Designing a minibinder against phosphomevalonate kinase

The target is phosphomevalonate kinase from Neoptera.

Target sequence: MSPRVVLLFSGKRKSGKDYLTDHLQQLLKDKCEIIKISAPIKHYWAKQNNLNFNELLSNSDYKELHRLEMIRWSDSIREKDYGYFCRQACKDAKEKPIWIVSDIRRKTDIRWFKDTYKDLVRTIHIEADEETRKSRGFHYKDGVDNVASECDLDDFHDWDLVINNGEGGLKLQDQMDSILALCKNLL

Starting binder sequence: MKSFEERLKEVIEEVLTEEERKRLAEALNVPIEQMPLAVGIYFLLGYEPADALINFLVENGVSREKAEEVDKFLKEYYDELDDFYDEWLRDN

This is the structural model for those sequences.
């Protein structure tokens, strides 16, 4: 079927996750497709609520209300069908040998992918200690860093690969080699 | 170190004429200074139909060739746009 391997990436803000997934995409080029679970959430909410771009850009109360209502709405959808957004994101993905799901944030997302794609799934966690993240510009924000989508995986440990992207971590080439090693028997 | 918003503004200004940018700002009902960001958000939120941004730009007087060039940039840098939007949406 379309993908031969599905790579699930997770990492906190400023952990270097986007740096690594961007480099992986550059390496794999036309062999991979980036999938964002957040894409159907944003699109469906905007369409359903007839989002006013002028208000969104100019009115902080409007922006905050829509952010909060979008979160509440997406949570309610997940309660009824926990795989809804994962399924929508995959439905629109191009047929490529490698799918990179770049924004895994919930245990239920991992469960859905493992149930659906079985042995094709590999899970990768990108971590860096707080000092490293601060050196990259991380600063803790209430309402951003303490919501469920940023914390649900804090106690999840069943990663196929953990990459330390801080001081003492492997160099970029070795990190890419480690990720590609996960794909070796599937491609 | 240019922000994604600055890079998007540069592409928009390189591809589109001032008259095209003014027309799009009017169509989006935003100040011209915010039109590049509004275009990026329109692309991100117009998940279906697949060519929603291209159709919008063409309907507002942008040639299909130019519209496809803007759309190509946003597709190529989708991850950066999506991350920028998440951060921007959460900032008050």
């Amino acid at each position: 079927m379309s993908p031969r391997v599905v790579l699930l990436f997770s990492g906190k803000r400023k952990s270097g996750k986007d740096y690594l997934t961007d480099h992986l995409q550059q390496l794999l080029k036309d062999k991979c497709e980036i999938i964002k679970i957040s894409a159907p959430i944003k699109h469906y909410w905007a369409k359903q609520n007839n989002l006013n771009f002028n208000e969104l850009l100019s009115n902080s109360d409007y922006k905050e209300l829509h952010r909060l209502e979008m979160i509440r709405w997406s949570d309610s959808i997940r309660e009824k069908d926990y795989g809804y957004f994962c399924r929508q994101a995959c439905k629109d993905a191009k047929e490529k040998p490698i799918w990179i799901v770049s924004d895994i944030r919930r245990k239920t997302d991992i469960r859905w992918f493992k149930d659906t794609y079985k042995d094709l799934v590999r899970t990768i966690h990108i971590e860096a200690d707080e000092e490293t993240r601060k050196s990259r510009g991380f600063h803790y924000k209430d309402g951003v860093d303490n919501v469920a989508s940023e914390c649900d995986l804090d106690d999840f440990h069943d990663w196929d690969l953990v990459i330390n992207n801080g001081e003492g971590g492997l160099k970029l080439q070795d990190q890419m080699d480690s990720i590609l090693a996960l794909c070796k028997n599937l491609l | 170190m240019k922000s994604f918003e600055e890079r998007l503004k540069e592409v928009i200004e390189e591809v589109l004429t001032e008259e095209e940018r003014k027309r799009l700002a009017e169509a989006l009902n935003v100040p011209i200074e915010q039109m590049p960001l509004a275009v990026g958000i329109y692309f991100l939120l117009g998940y279906e139909p697949a060519d929603a941004l291209i159709n919008f730009l063409v309907e507002n007087g942008v040639s299909r060739e130019k519209a496809e060039e803007v759309d190509k940039f946003l597709k190529e840098y989708y991850d950066e746009l999506d991350d920028f939007y998440d951060e921007w949406l959460r900032d008050n």

None of these binders has been made or assayed, and all structures and binding effects are predictions.

1. How does the starting binder fare with L28V and W88E? It comes out far behind in the prediction, so the start remains the running best. Binder L28 rests against target F53, and W88 lies on target L56, L57 and K63. The variant cannot be placed reliably, plausibly because a smaller side chain and a charged one cover this largely hydrophobic surface poorly.

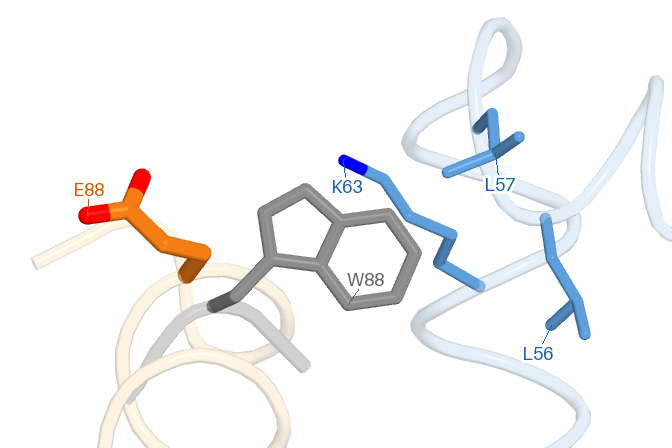
W88E beside target L56, L57 and K63, with the old side chain gray, the new one orange and target residues blue. Dashes in these pictures mark polar contacts in a single prediction; the discussion ignores those that don't recur across predictions.

2. What do E48G, Y77N and R90E do together? They are predicted to strengthen binding, and all three are carried forward. Binder R90 sits near target R67, another positive charge, whereas E90 forms a salt bridge with it and also contacts target K141, G143 and V144. Neither G48 nor N77 holds a lasting contact in this model. The charge reversal is the likeliest explanation, though no design isolates it.

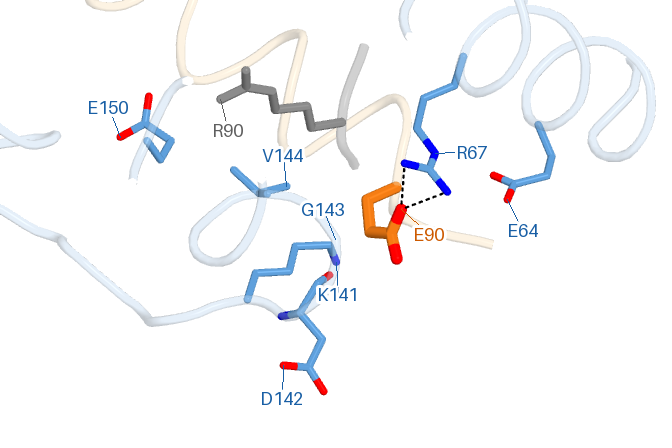
R90E with target R67, K141, G143 and V144.

3. What happens when D83N and L89F are added? Predicted affinity is higher, making this the running best. The binder shifts, and position 83 trades contact with target R13 and a salt bridge to R105 for contact with target D18 and hydrogen bonds to D22 and K36. A neutral amide may suit these mixed charges. F89 keeps the leucine's contacts with target K63 and R67 and adds L56, so either substitution could contribute.

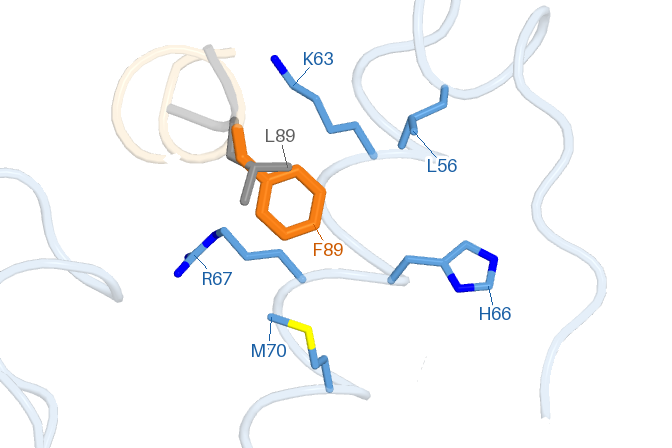
L89F with target L56, K63 and R67, the old binder overlaid on the new pose.

4. How does a design with N77D and W88I compare? It is predicted to bind far worse and is dropped. In the running best, N77 now hydrogen-bonds to target Q26, a bond that D77 lacks. I88 still touches target K63 but loses the backbone hydrogen bond to it, along with the tryptophan's contacts with L56 and L57. Isoleucine, though hydrophobic, may be too small to span this patch.

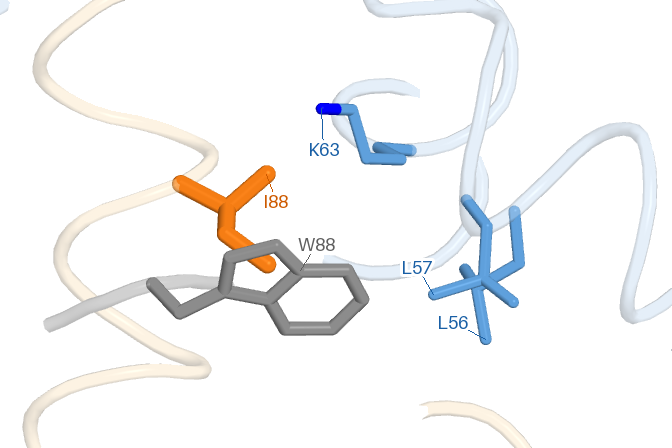
W88I with target L56, L57 and K63.

5. What is the effect of N29F, Q34M and E90R? The combination is computed to be strongly unfavorable, and the running best stands. Binder position 29 grazes target N54 and position 34 contacts target L57, both before and after. R90 stays against target V144 but loses the backbone hydrogen bond to K141 and brings positive charge near target R105. Repulsion is a reasonable inference, in line with design 2.

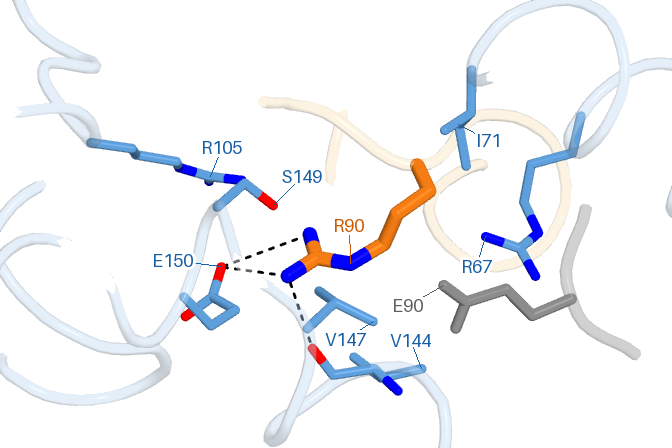
E90R with target R67, R105 and V144, the old binder overlaid on the new pose.

6. Where do Y47I and Y85E leave the binder? Its predicted affinity is far lower, so neither is kept. Binder Y47 lies against target A39, P40, H43 and A89 and hydrogen-bonds to the backbones of Q88 and A89, while Y85 rests on target K42. The variant has no dependable bound arrangement. Losing two broad rings may outweigh any attraction between the new glutamate and that lysine.

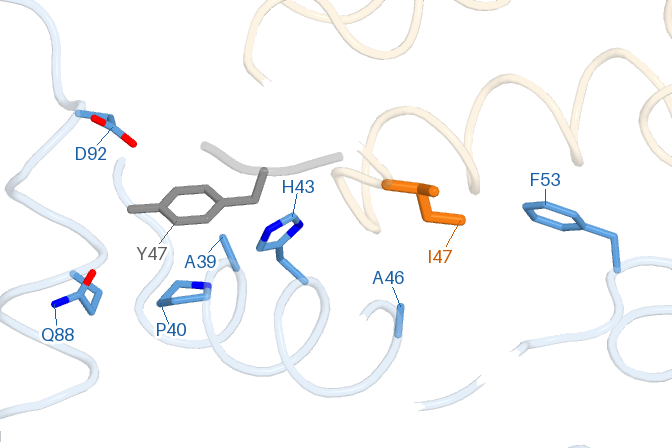
Y47I with target A39, P40, H43 and Q88, the variant overlaid on the earlier pose.

7. How do V30T and Y78I affect binding? They are predicted to weaken it greatly and are discarded. Binder V30 touches target F53 and L57, but threonine, similar in size and more polar, holds neither. I78 retains target I34 while giving up the tyrosine's contact with K36 and its backbone hydrogen bond to Q25. Reduced packing at either site could explain the result.

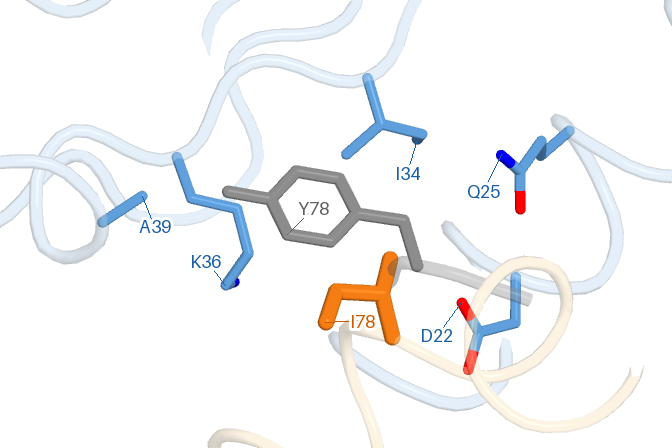
Y78I with target Q25, I34 and K36.

8. What follows from D86V and N92Y? The design falls far behind in the prediction and is set aside. Binder D86 forms a salt bridge with target K42, which valine cannot make, and in the shifted complex V86 only brushes target K63. N92 has just glancing contacts, and Y92 has no lasting ones. The missing charge pair seems the more likely cause.

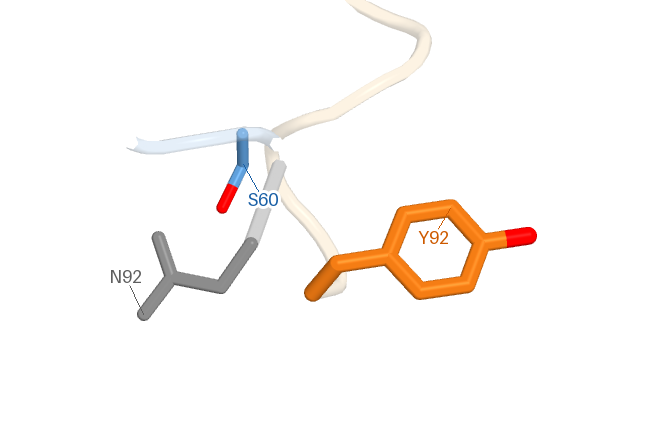
N92Y with target S60, the old binder overlaid on the new pose.

9. How does the binder respond to N77L, D82E and E90D? Predicted binding is much worse, leaving the running best unchanged. L77 cannot supply the side-chain hydrogen bond to target Q26. D82 pairs with both target K36 and K42, whereas E82 keeps only the K42 bridge and adds a hydrogen bond to target S38. The shorter D90 scarcely reaches target K141 and V144. Both acid swaps preserve charge, so length may matter too.

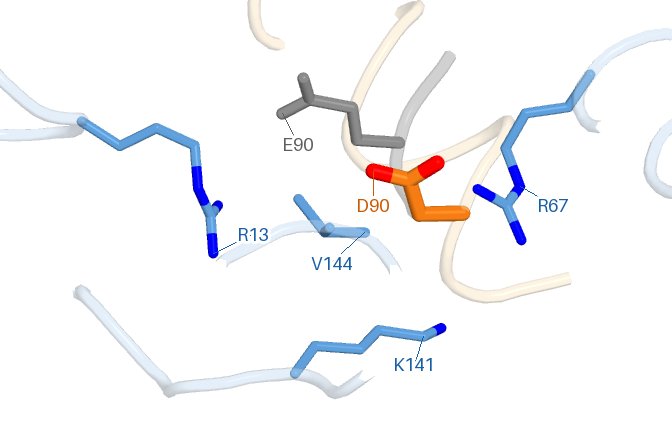
E90D with target R13, R67, K141 and V144.

10. What comes of A38R, D82N and E87K? They are computed to be highly unfavorable, and none is retained. In the running best, D82 forms salt bridges with target K36 and K42, E87 forms one with target K14, and A38 sits at the edge of target F53 and L57. The variant's placement is too uncertain to assign contacts. Removing acids that face lysines and putting arginine beside a hydrophobic patch could each be costly.

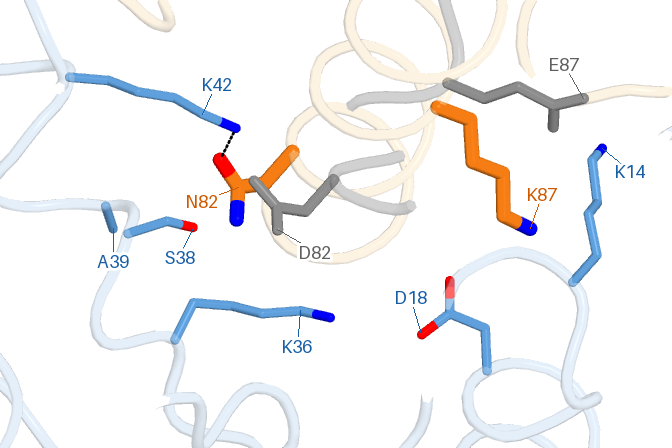
D82N and E87K with target K14, K36 and K42.

11. How do Y47W and F89L fare? The pair comes out ahead in the prediction and joins the running best. W47 keeps contact with target A39, P40 and H43 and lies against Q88 in place of A89, although the hydrogen bonds made by Y47 disappear. Its larger ring system may compensate through packing. L89, the starting residue, gives up target L56 but keeps K63 and R67, so phenylalanine appears dispensable here.

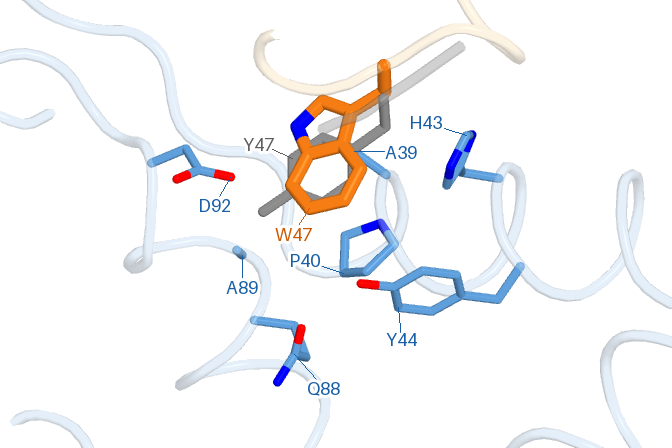
Y47W with target A39, P40, H43 and Q88.

12. What do E80L and E87L do to the running best? They lower predicted affinity sharply and are not adopted. Binder E80 contacts target D22 and bonds to it through the backbone despite their like charges, while L80 has no stable partner. L87 loses the salt bridge to target K14 and merely skims R13. Binder W47 also loses target A39, P40 and H43. Relieving repulsion apparently does not offset these losses.

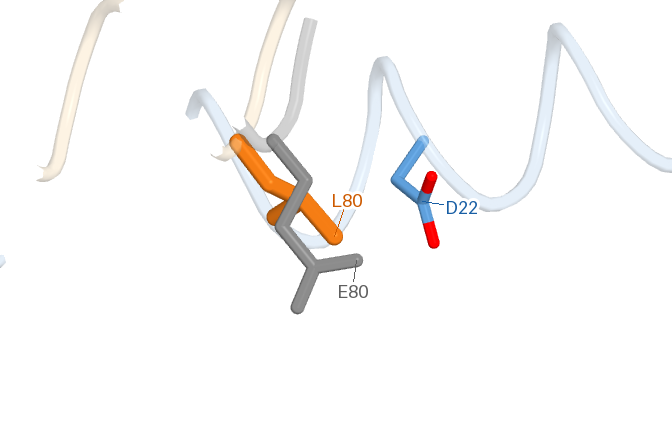
E80L with target D22.

13. What is the result of K75A and Y78L? The design is predicted to bind worse, so the running best holds. A75 preserves the backbone hydrogen bond to target Q25. L78 still contacts target I34 and K36, but its backbone bonds to D22 instead of Q25, and binder N77 loses its bond to target Q26. The preserved packing may explain why the setback is smaller than in the design containing Y78I.

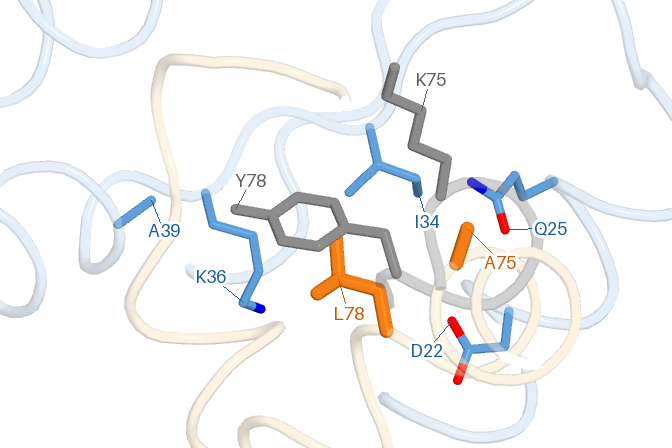
Y78L and K75A with target D22, Q25, I34 and K36.

14. How does the combination of G46N, W47Y and G48S turn out? It is predicted to weaken binding substantially and is dropped. N46, like the glycine, hardly meets target H43, while S48 gains a backbone hydrogen bond to it. Y47 contacts target K36 and A39, leaving P40, H43 and Q88. Since tyrosine covers much of that patch in earlier designs, replacing the flexible glycines on either side may be what redirects the ring.

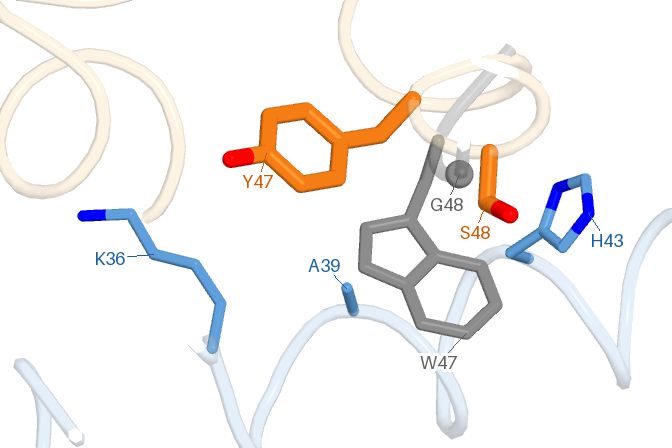
W47Y and G48S with target K36, A39 and H43, the old binder overlaid on the new pose.

15. What happens with D82E, N83D and E90K? Predicted affinity is much lower, and all three are discarded. The binder shifts, and E82 exchanges the salt bridge to target K36 for one to R105, keeping K42 but approaching the negative D103. D83 touches target R13 and lacks the amide's bonds to D22 and K36. K90 leaves target K141 and V144 for R67 and the backbone of G143. The new contacts seemingly fail to replace the old.

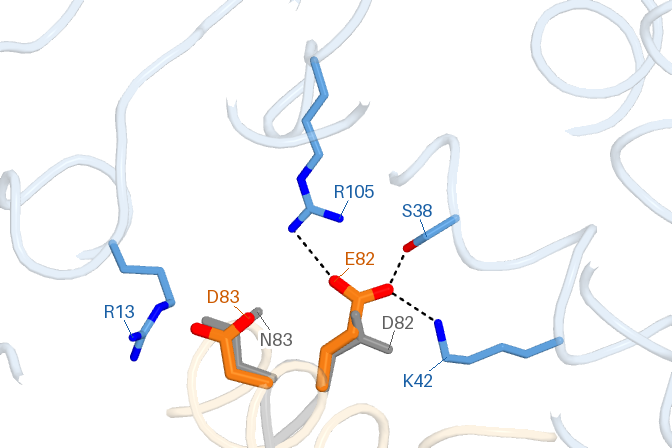
D82E and N83D with target R13, S38, K42 and R105, the old binder overlaid on the new pose.

16. How does a design carrying W47V and D79Y compare? It ends up far behind in the prediction and is not kept. V47 loses the whole patch covered by tryptophan. D79 hydrogen-bonds to target T21 and S102 and forms a salt bridge with K36, whereas Y79 simply lies against target I34 and K36. The design thus gives up both broad packing and a polar network, and either loss could matter.

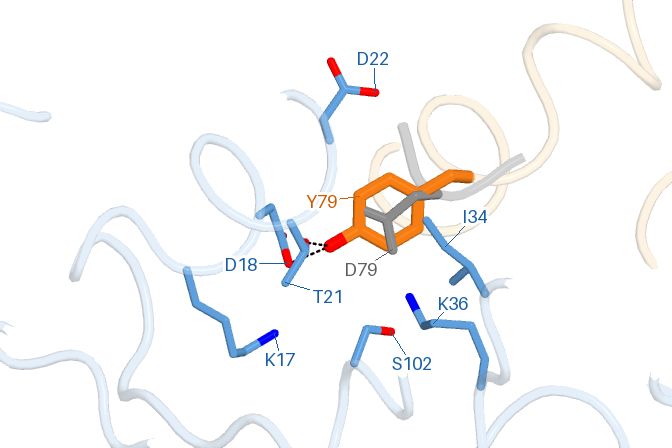
D79Y with target T21, I34, K36 and S102.

17. What effect do Y78A and E90F have? Together they are computed to be very unfavorable, and the running best stays. A78 no longer reaches target I34 or K36. F90 keeps the backbone hydrogen bond to target K141 and contacts R67, I71 and V144, but binder W47 slips off target A39, P40 and Q88. Removing the ring at position 78 may loosen the fit more widely, though its share is not isolated.

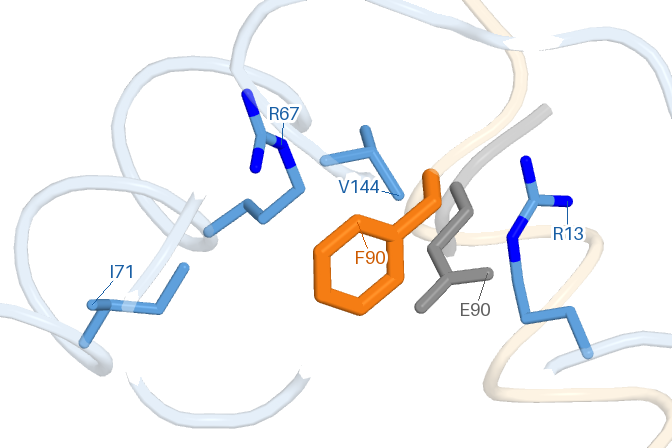
E90F with target R13, R67, I71 and V144.

18. Where do Y42L and W47N lead? The design is predicted to bind far worse, and neither substitution is carried forward. L42 rests on target F53, which the tyrosine only grazes. N47 keeps target H43 but loses A39, P40 and Q88. A small polar side chain probably cannot stand in for the broad face of tryptophan.

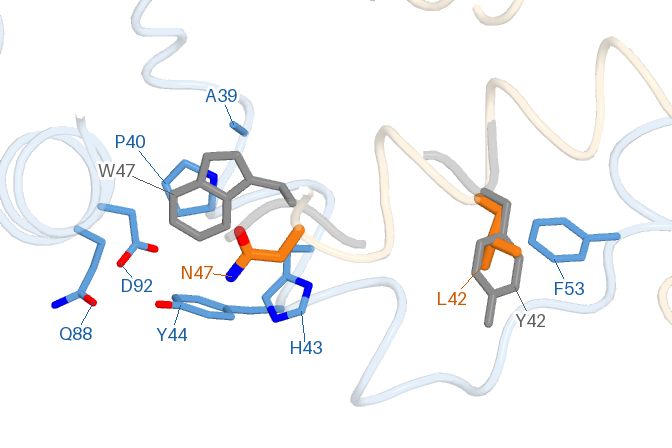
W47N and Y42L with target A39, P40, H43, F53 and Q88.

Design 11 is the best overall. It differs from the start by Y47W, E48G, Y77N, D83N and R90E, comes out far ahead of it in the prediction, and has a confidently modelled interface.

Final binder sequence: MKSFEERLKEVIEEVLTEEERKRLAEALNVPIEQMPLAVGIYFLLGWGPADALINFLVENGVSREKAEEVDKFLKENYDELDNFYDEWLEDN

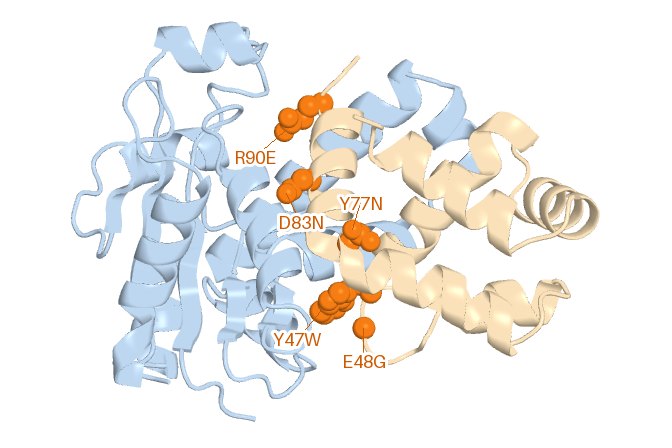
The final complex, with the target pale blue, the binder pale orange and side chains that differ from the start as orange spheres.

The predictions favor aromatic side chains at three binder positions: W47 against target A39, P40, H43 and Q88, Y78 against target I34 and K36, and W88 against target L56, L57 and K63. They also favor glycines flanking position 47 and hydrophobic residues such as L28 and V30 over target F53 and L57.

Along the binder's last helix, the favored polar residues match their partners in both charge and reach. Aspartates at 79, 82 and 86 pair with target K36, K42 or both. Glutamate at 87 meets target K14, and glutamate at 90 reaches target K141 and V144. Asparagine at 77 bonds to target Q26, and asparagine at 83 to target D22 and K36.

The predictions argue against shrinking the three aromatics, replacing these acids with hydrophobic residues, changing the acid's length at 82 or 90, or placing positive charge at 87 or 90. Because every design combines substitutions, each preference at a single position remains an inference.